# Swapping loop residues in a nanobody against a BAF-like protein

The target is a barrier-to-autointegration factor-like protein from Protostomia: MSRISKKCSIFLAEPMGEKSVTELSGIGPTLGERLTEAGFDKAYHVLGQFLILKKDEVLFIHWMRELCSASSKQASDCYDCLNDWCEEFL

The starting binder is a 116-residue nanobody: QVQLQESGGGLVQAGGSLRLSCVASGRISDSNIFVWFRQAPGKERKFVAAIIGSITFYAESVKGRFTISRDNAKNTVHLQMNSLKPEDTAVYYCHSIDPAEGRAYWGKGTQVTVSS

In silico complex, binder last:
Amino acid sequence: MSRISKKCSIFLAEPMGEKSVTELSGIGPTLGERLTEAGFDKAYHVLGQFLILKKDEVLFIHWMRELCSASSKQASDCYDCLNDWCEEFL
Amino acid sequence: QVQLQESGGGLVQAGGSLRLSCVASGRISDSNIFVWFRQAPGKERKFVAAIIGSITFYAESVKGRFTISRDNAKNTVHLQMNSLKPEDTAVYYCHSIDPAEGRAYWGKGTQVTVSS
């Protein structure tokens, strides 16, 4: 049984490529716009930060909250999806 | 297959400057993430700087002294290191992650030695 969102399932189906940041789980149009304004318009930009933080969930959630006012759930959903992507592709 | 080759290391006096280069051979997408790490003898490899698209990040210990840049025409990433300190002595490694292909690459490293 998986409770992975449909959005996350789609994201995990292939390498990330040039996908928009809004294709990440937890990131809808509003949060995506804030991330884009901060210079994180591609999913791989957020992956980069995740890796720089050494996949530390607490630091990643804090960063998302401080950077773009993400809720804890939005940031956690994004973290989980990125972590699963890294397990599948890296 | 991508190969990464670092160059530009060497011996320099404290307060001096060095410019490291990381040349990527083979097919590279614009989505590649480039990171410089360094490893002092007997220590863990530590993050130095990263460039992701047009966004740059720096370890606190190097902010204001080091600058990472990318030359897409030459498939090269640079690390400009100014105001070098003996604490900067390490092997510097170029690391690349290609999220489009799901692959990661390491260079062999280049030695930087800063004498007092």

The site combines the target's helical residues Y44, H45, L47, G48, Q49, L51, I52, W85 and F89 with its loop residues P15, M16, G17, F40, K42, K54 and L90. Numbering runs sequentially along each chain, not by an antibody scheme, and swaps always refer to the binder, whose recognition loops are CDR1, CDR2 and CDR3.

All structures, and all verdicts on whether binding rises, falls or holds, are computed rather than measured. Each variant is compared with the working design, the best so far. Initially that is the starting nanobody, which cannot be placed reliably on the target, so its contacts are unknown.

## F57Y/R103S

Q: F57Y adds a hydroxyl to a CDR2 ring, and R103S removes a positive charge from CDR3. Does the pair weaken binding?

A: Yes, it is predicted to. The binder's position remains uncertain, so no contact explains the loss, and both swaps are dropped.

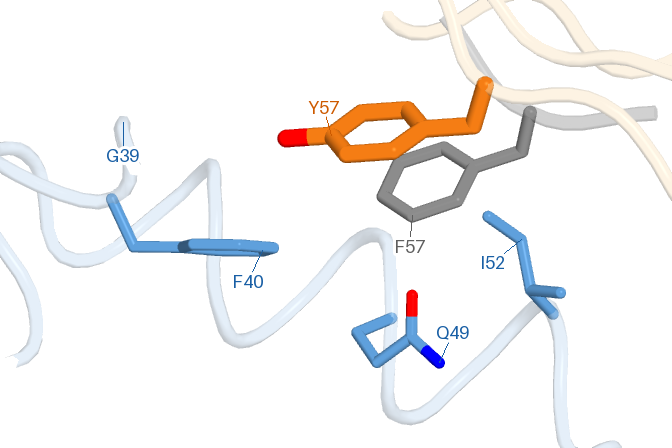
F57Y near target F40, Q49 and I52, with the old side chain gray, the new one orange and target residues blue. Dashes in these pictures mark polar contacts in a single prediction; the text follows the consensus of the predictions, so the two can differ.

## I33V/I52V/G53V/F57L

Q: These swaps shrink hydrophobic side chains at 33 in CDR1 and at 52 and 57 in CDR2, while replacing flexible G53. Do they weaken the interaction?

A: Yes, the modelled interaction weakens, and no dependable pose emerges. Smaller side chains may simply offer less surface to bury.

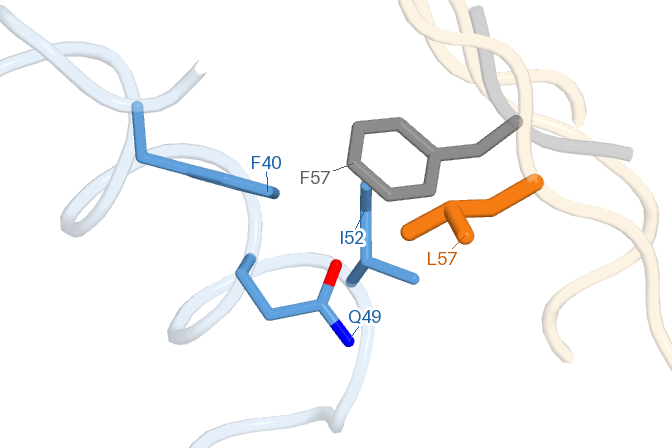
F57L beside target F40, Q49 and I52.

## I52F/I55L/P99L/G102A

Q: CDR2 gains a ring and a leucine, while CDR3 loses a proline and a glycine. Would you expect this to destabilise the complex?

A: Yes, the complex is likely destabilised. Its geometry is still unresolved, and the four effects cannot be separated.

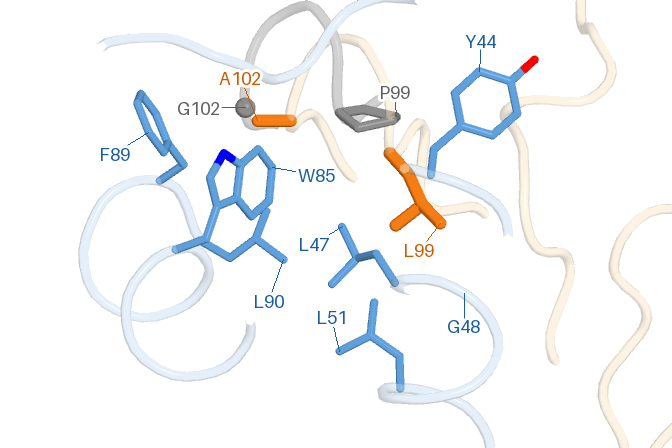
P99L and G102A with target Y44, L47, L51, W85 and F89.

## I52L/P99F

Q: I52L moves a side-chain branch in CDR2, and P99F puts an aromatic ring in CDR3. Is affinity left intact?

A: No, predicted affinity drops. The added hydrophobic surface does not give the binder a definite place to sit.

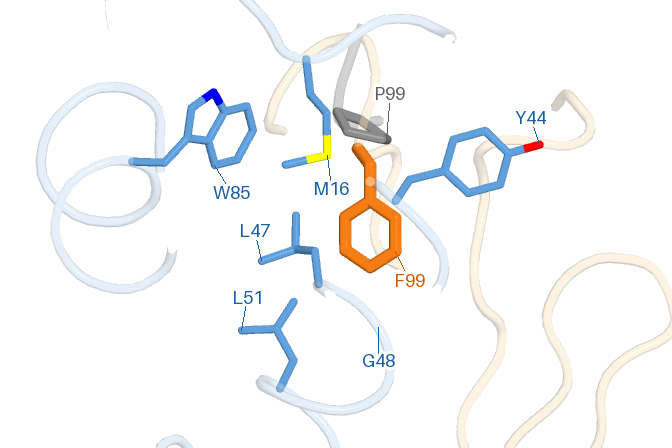
P99F near target Y44, L47, L51 and W85.

## D30N/I52H/G53V/I97Y

Q: Here CDR1 loses a negative charge, CDR2 gains histidine and valine, and CDR3 gains tyrosine. Does that weaken binding?

A: Yes, computed binding is weaker. With changes in every loop and no trustworthy structure, the cause stays open.

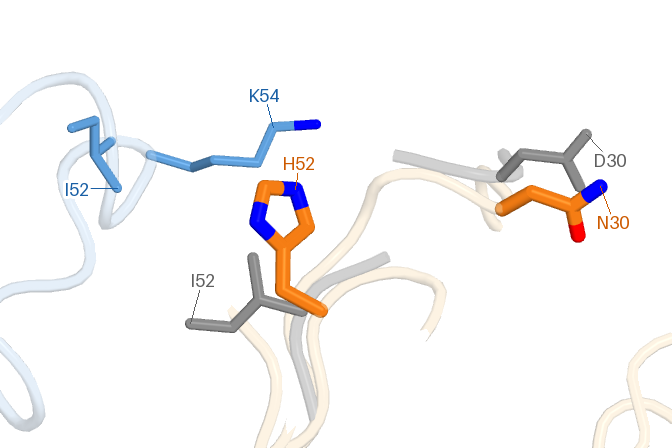
I52H and D30N near target I52 and K54, with the old binder overlaid on the new pose.

## S31T/E101S

Q: S31T adds a methyl group in CDR1, and E101S removes an acid from CDR3. Do they weaken the interaction with the target?

A: Yes, the interaction is predicted to weaken. There are no reliable contacts to show why.

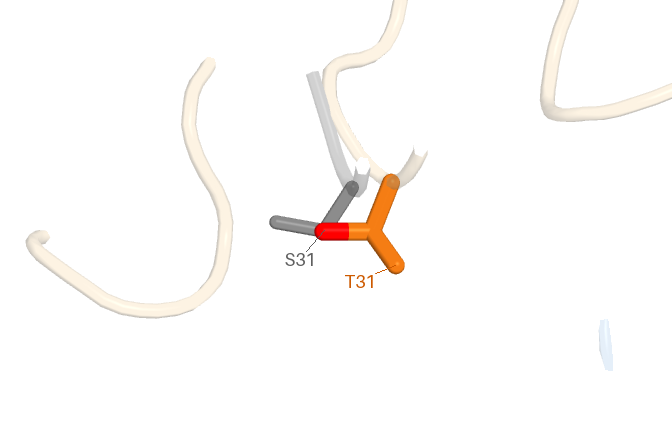
S31T, with the old binder overlaid on the new pose and no target residue close enough to draw.

## F57N

Q: A small polar amide replaces the phenyl ring at CDR2 position 57. Would you expect a less stable complex?

A: No, stability likely stays about the same. N57 is now modelled against the target's I52, and the ring seems dispensable. Without a clear gain, the swap is not kept.

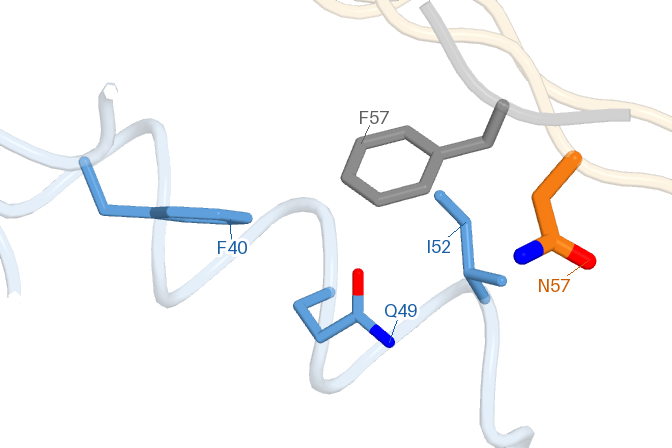
F57N beside target F40, Q49 and I52.

## F57H/I97A/P99I/G102R

Q: Histidine enters CDR2, while CDR3 is trimmed at 97, loses its proline and gains a positive charge. Does affinity survive intact?

A: No, computed affinity falls. The binder cannot be located with confidence, and no single swap can be blamed.

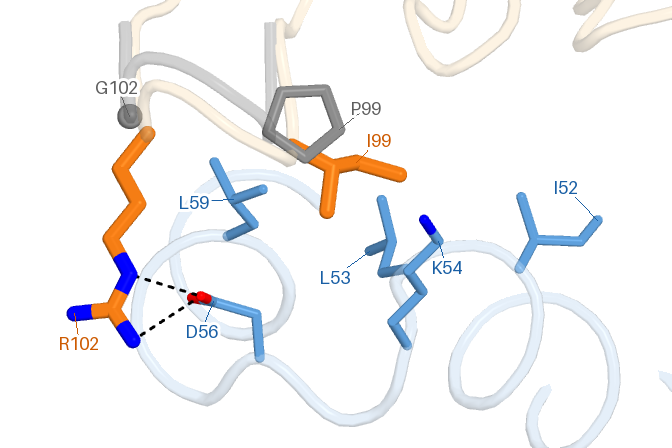
P99I and G102R near target I52, K54 and D56, with the old binder overlaid on the new pose.

## S31N/S54Y/I55Q/P99W

Q: This variant puts amides at 31 in CDR1 and 55 in CDR2, and large rings at 54 in CDR2 and 99 in CDR3. Does it weaken binding?

A: Yes, according to the prediction. Large rings can anchor an interface, but no settled one forms here.

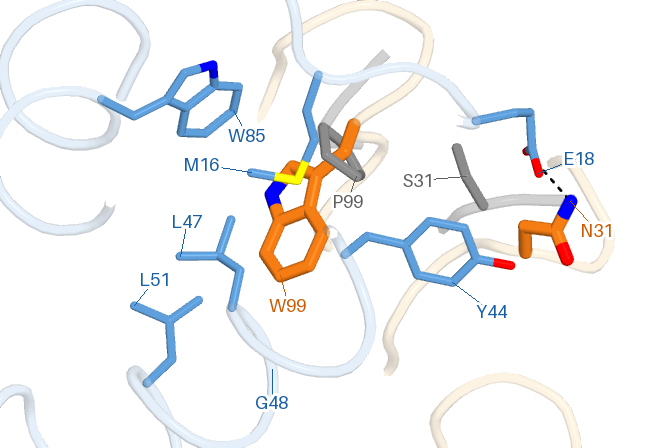
P99W and S31N with target M16, Y44, L47 and W85.

## G102A

Q: G102A adds just a methyl group to CDR3. Does it weaken the interaction?

A: Yes, the predicted interaction is weaker, with the pose still uncertain. Glycine permits backbone angles that other residues resist, and the loop may need that freedom.

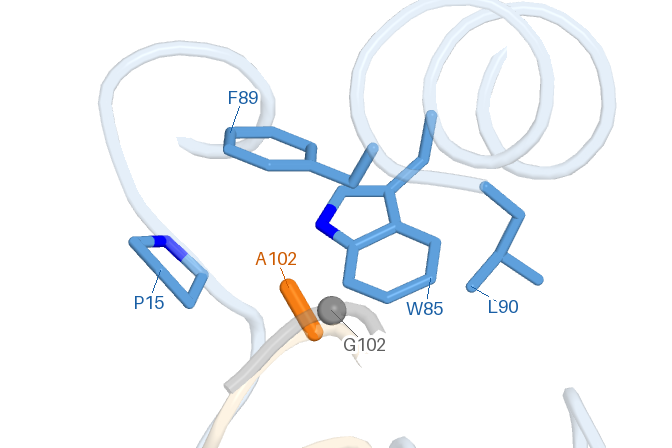
G102A near target P15, W85, F89 and L90.

## A50W

Q: Tryptophan replaces a small alanine at the start of CDR2. Would you expect it to destabilise the complex?

A: Yes, the complex is likely less stable. The ring may be too bulky here, though no firm structure confirms that.

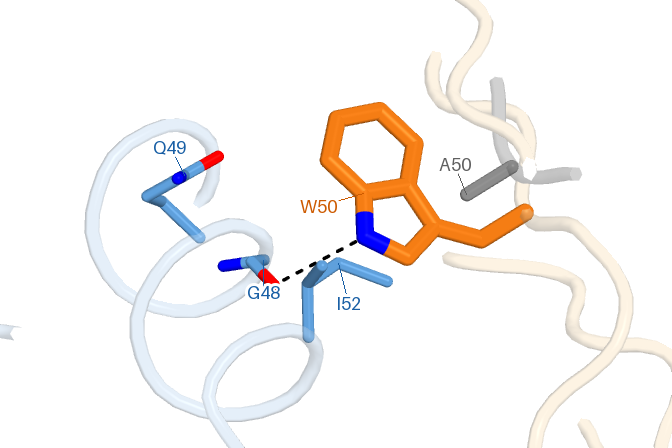
A50W beside target G48, Q49 and I52.

## I33F/P99L

Q: Still on the starting sequence, I33F puts a ring in CDR1 and P99L puts leucine in CDR3. Is affinity left unchanged?

A: No, predicted affinity increases, and this becomes the working design. The binder now has a credible pose, with F33 against target L51 and I52, and L99 against target Y44 and L47.

Together they plausibly shield a hydrophobic stretch of helix from water. Neither earns the credit alone, and P99L has already appeared in a losing combination.

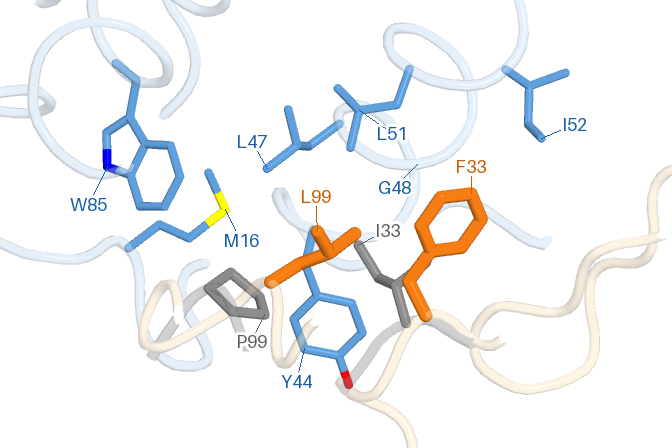
P99L and I33F with target Y44, L47, L51 and I52.

## I52K/I55V

Q: In CDR2, the binder's I52 rests on target Y44 and H45, and its I55 on target F40 and H45. Does making the first charged and the second smaller weaken binding?

A: Yes, predicted binding is far weaker, and the defined pose is lost. Burying a lysine may be costly, and valine may fall short of the target's rings. The working design stands.

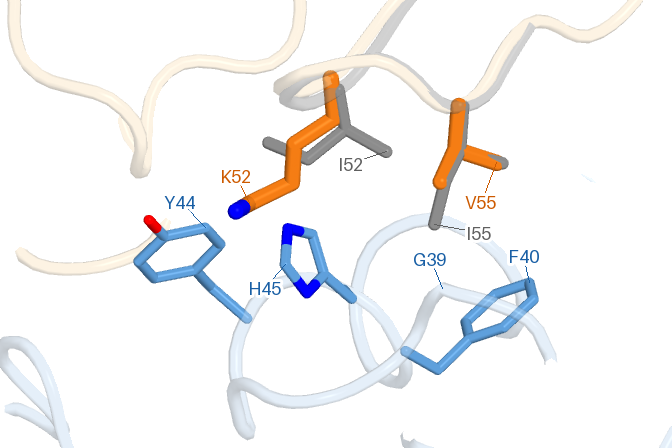
I52K and I55V near target F40, Y44 and H45, with the variant overlaid on the earlier design's pose.

## A104Q

Q: A104 in CDR3 has no consistent contact with the target. Does a longer, polar glutamine weaken the interaction?

A: No, the modelled interaction tightens greatly, and A104Q joins the working design. Q104 only grazes target L90, too little to explain so large a gain. An effect on the shape of CDR3 is one possibility.

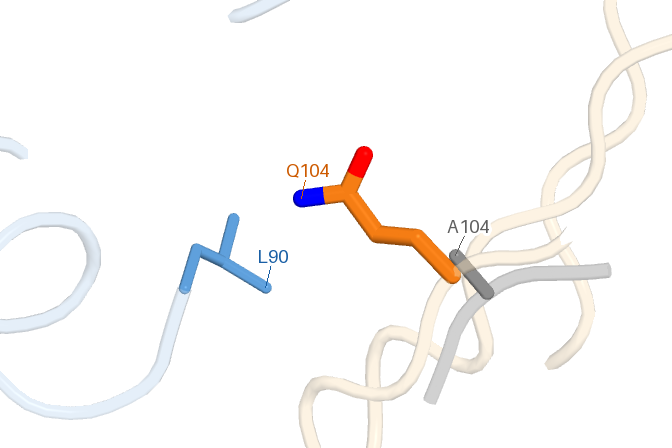
A104Q beside target L90.

## I97W/G102L

Q: In CDR3, I97 brushes target L51 and L90, while G102 lightly meets target W85, F89 and L90. Would you expect larger hydrophobic residues to destabilise the complex?

A: Yes, it is likely destabilised severely, and the binder loses its clear placement. A light contact need not mean spare room. Either swap could crowd the site or distort the loop, and both are dropped.

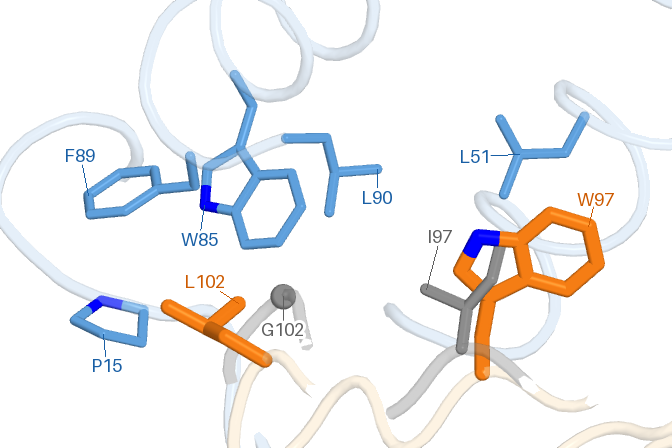
G102L and I97W with target L51, W85, F89 and L90.

## F33H/L99F

Q: F33 in CDR1 lies against target G48, L51 and I52, and L99 in CDR3 against target Y44 and L47. Do histidine and phenylalanine in their places leave affinity intact?

A: No, predicted affinity drops steeply, and no reliable pose remains. Histidine may be too polar for this patch, or phenylalanine too broad for the leucine's space. F33 and L99 stay.

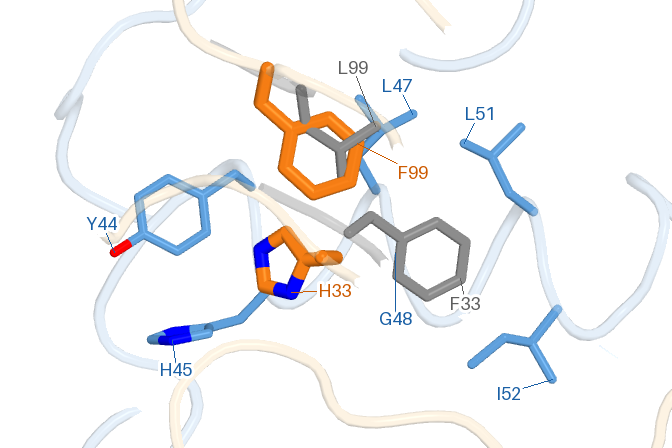
L99F and F33H with target Y44, L47, L51 and I52.

## D30G/I97V

Q: D30 in CDR1 only skims target Y44, and I97 in CDR3 skims target L51 and L90. Does trimming both weaken binding?

A: Yes, computed binding is much weaker, so the pair is rejected. G30 still brushes Y44, while V97 keeps L90 but loses L51. That small difference hardly explains the drop, and the lost charge or a looser CDR1 may contribute.

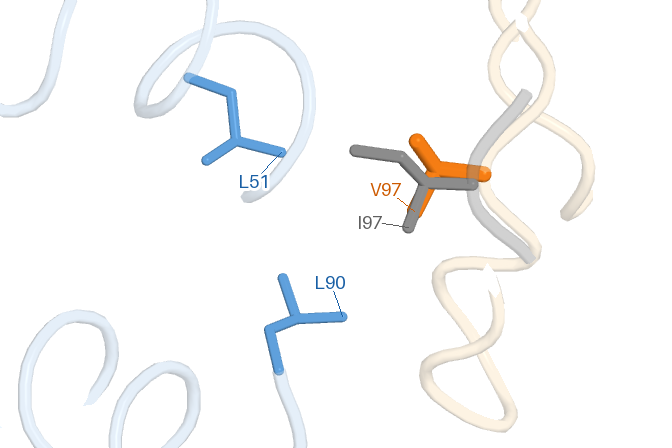
I97V beside target L51 and L90.

## D30E/I52F/I55L/F57N

Q: The binder's D30 in CDR1 grazes target Y44. In CDR2, its I52 contacts target Y44 and H45, I55 contacts target F40 and H45, and F57 contacts target Q49 and I52. Does changing all four weaken the interaction?

A: No, the interaction is predicted to tighten greatly, and all four enter the working design. E30, one carbon longer than aspartate, forms a salt bridge with target K42, hydrogen bonds to Y44 and H45, and leans on Y44. That extra reach may be what brings the acid to its partners.

The broader F52 keeps target Y44 and H45 and also covers G48 and I52, probably helped by the space that glycine leaves on the helix. L55 moves onto target Q49 and I52, and N57 hydrogen bonds to the backbone of that same isoleucine.

Elsewhere, the binder's framework residue F47 shifts from target I52 to K54. I97 settles against target L90, and A100 meets target Y44 as L99 leaves it.

The gain belongs to the set. On the starting sequence, F57N was roughly neutral and I52F/I55L were part of a losing variant, so context seems to matter.

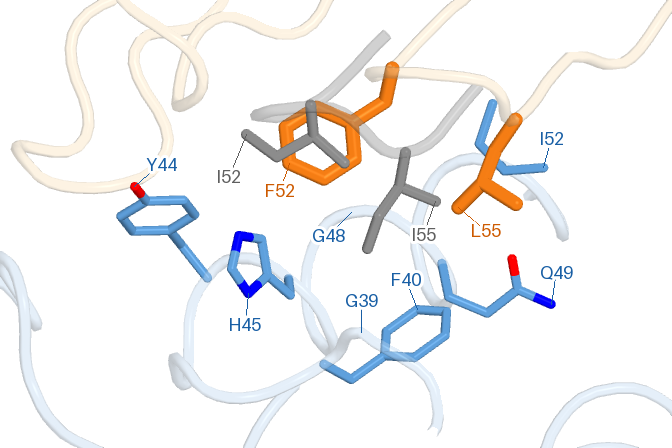
I52F and I55L with target Y44, H45, G48, Q49 and I52.

## A50W/I51M/F52H/L55H

Q: In CDR2, A50 and I51 lightly touch target I52. F52 covers target Y44, H45, G48 and I52, and L55 sits on target Q49 and I52. Would you expect tryptophan, methionine and two histidines here to destabilise the complex?

A: Yes, the predicted complex is far less stable, with no dependable pose, and the variant is discarded. The histidines make hydrophobic contact points more polar, and W50, already unfavorable alone, may add crowding.

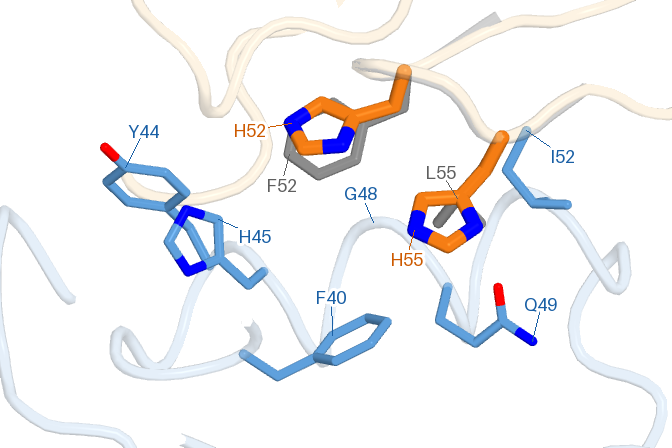
F52H and L55H near target Y44, H45, Q49 and I52, with the variant overlaid on the earlier design's pose.

## The resulting design

The best design carries D30E/I33F/I52F/I55L/F57N/P99L/A104Q. Its modelled interface is confident, and it is predicted to bind far better than the start.

Its sequence is: QVQLQESGGGLVQAGGSLRLSCVASGRISESNFFVWFRQAPGKERKFVAAIFGSLTNYAESVKGRFTISRDNAKNTVHLQMNSLKPEDTAVYYCHSIDLAEGRQYWGKGTQVTVSS

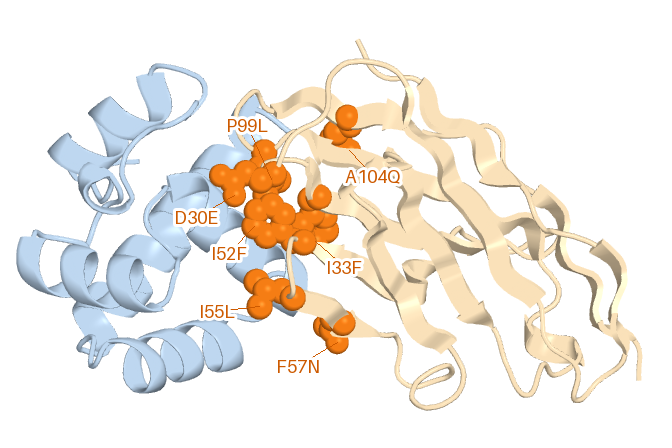
The final complex, with the target pale blue, the binder pale orange and side chains that differ from the start as orange spheres.

## What this target wants

The predictions favor hydrophobic cover over the target's helix from Y44 to I52. Phenylalanines at binder positions 33 and 52 flank target G48, L55 meets target Q49 and I52, and L99 meets target L47 and L51. Binder I97 and F47 extend the contact to target L90 and K54.

Polar contacts complete the interface. The models favor a long acid at binder position 30 for target K42, Y44 and H45, and accommodate an amide at 57 for the target's backbone. Binder S31 rests on target Y44, while A100 forms backbone hydrogen bonds with target M16 and G17. Glutamine at 104 is strongly favored for reasons the contacts leave unclear.

On the binder, the predictions argue against tryptophan at 50 and against replacing G102. More tentatively, since these swaps came in groups, they disfavor polar or charged residues at 33, 52 and 55, aromatic rings at 97 and 99, and shrinking 30 or 97.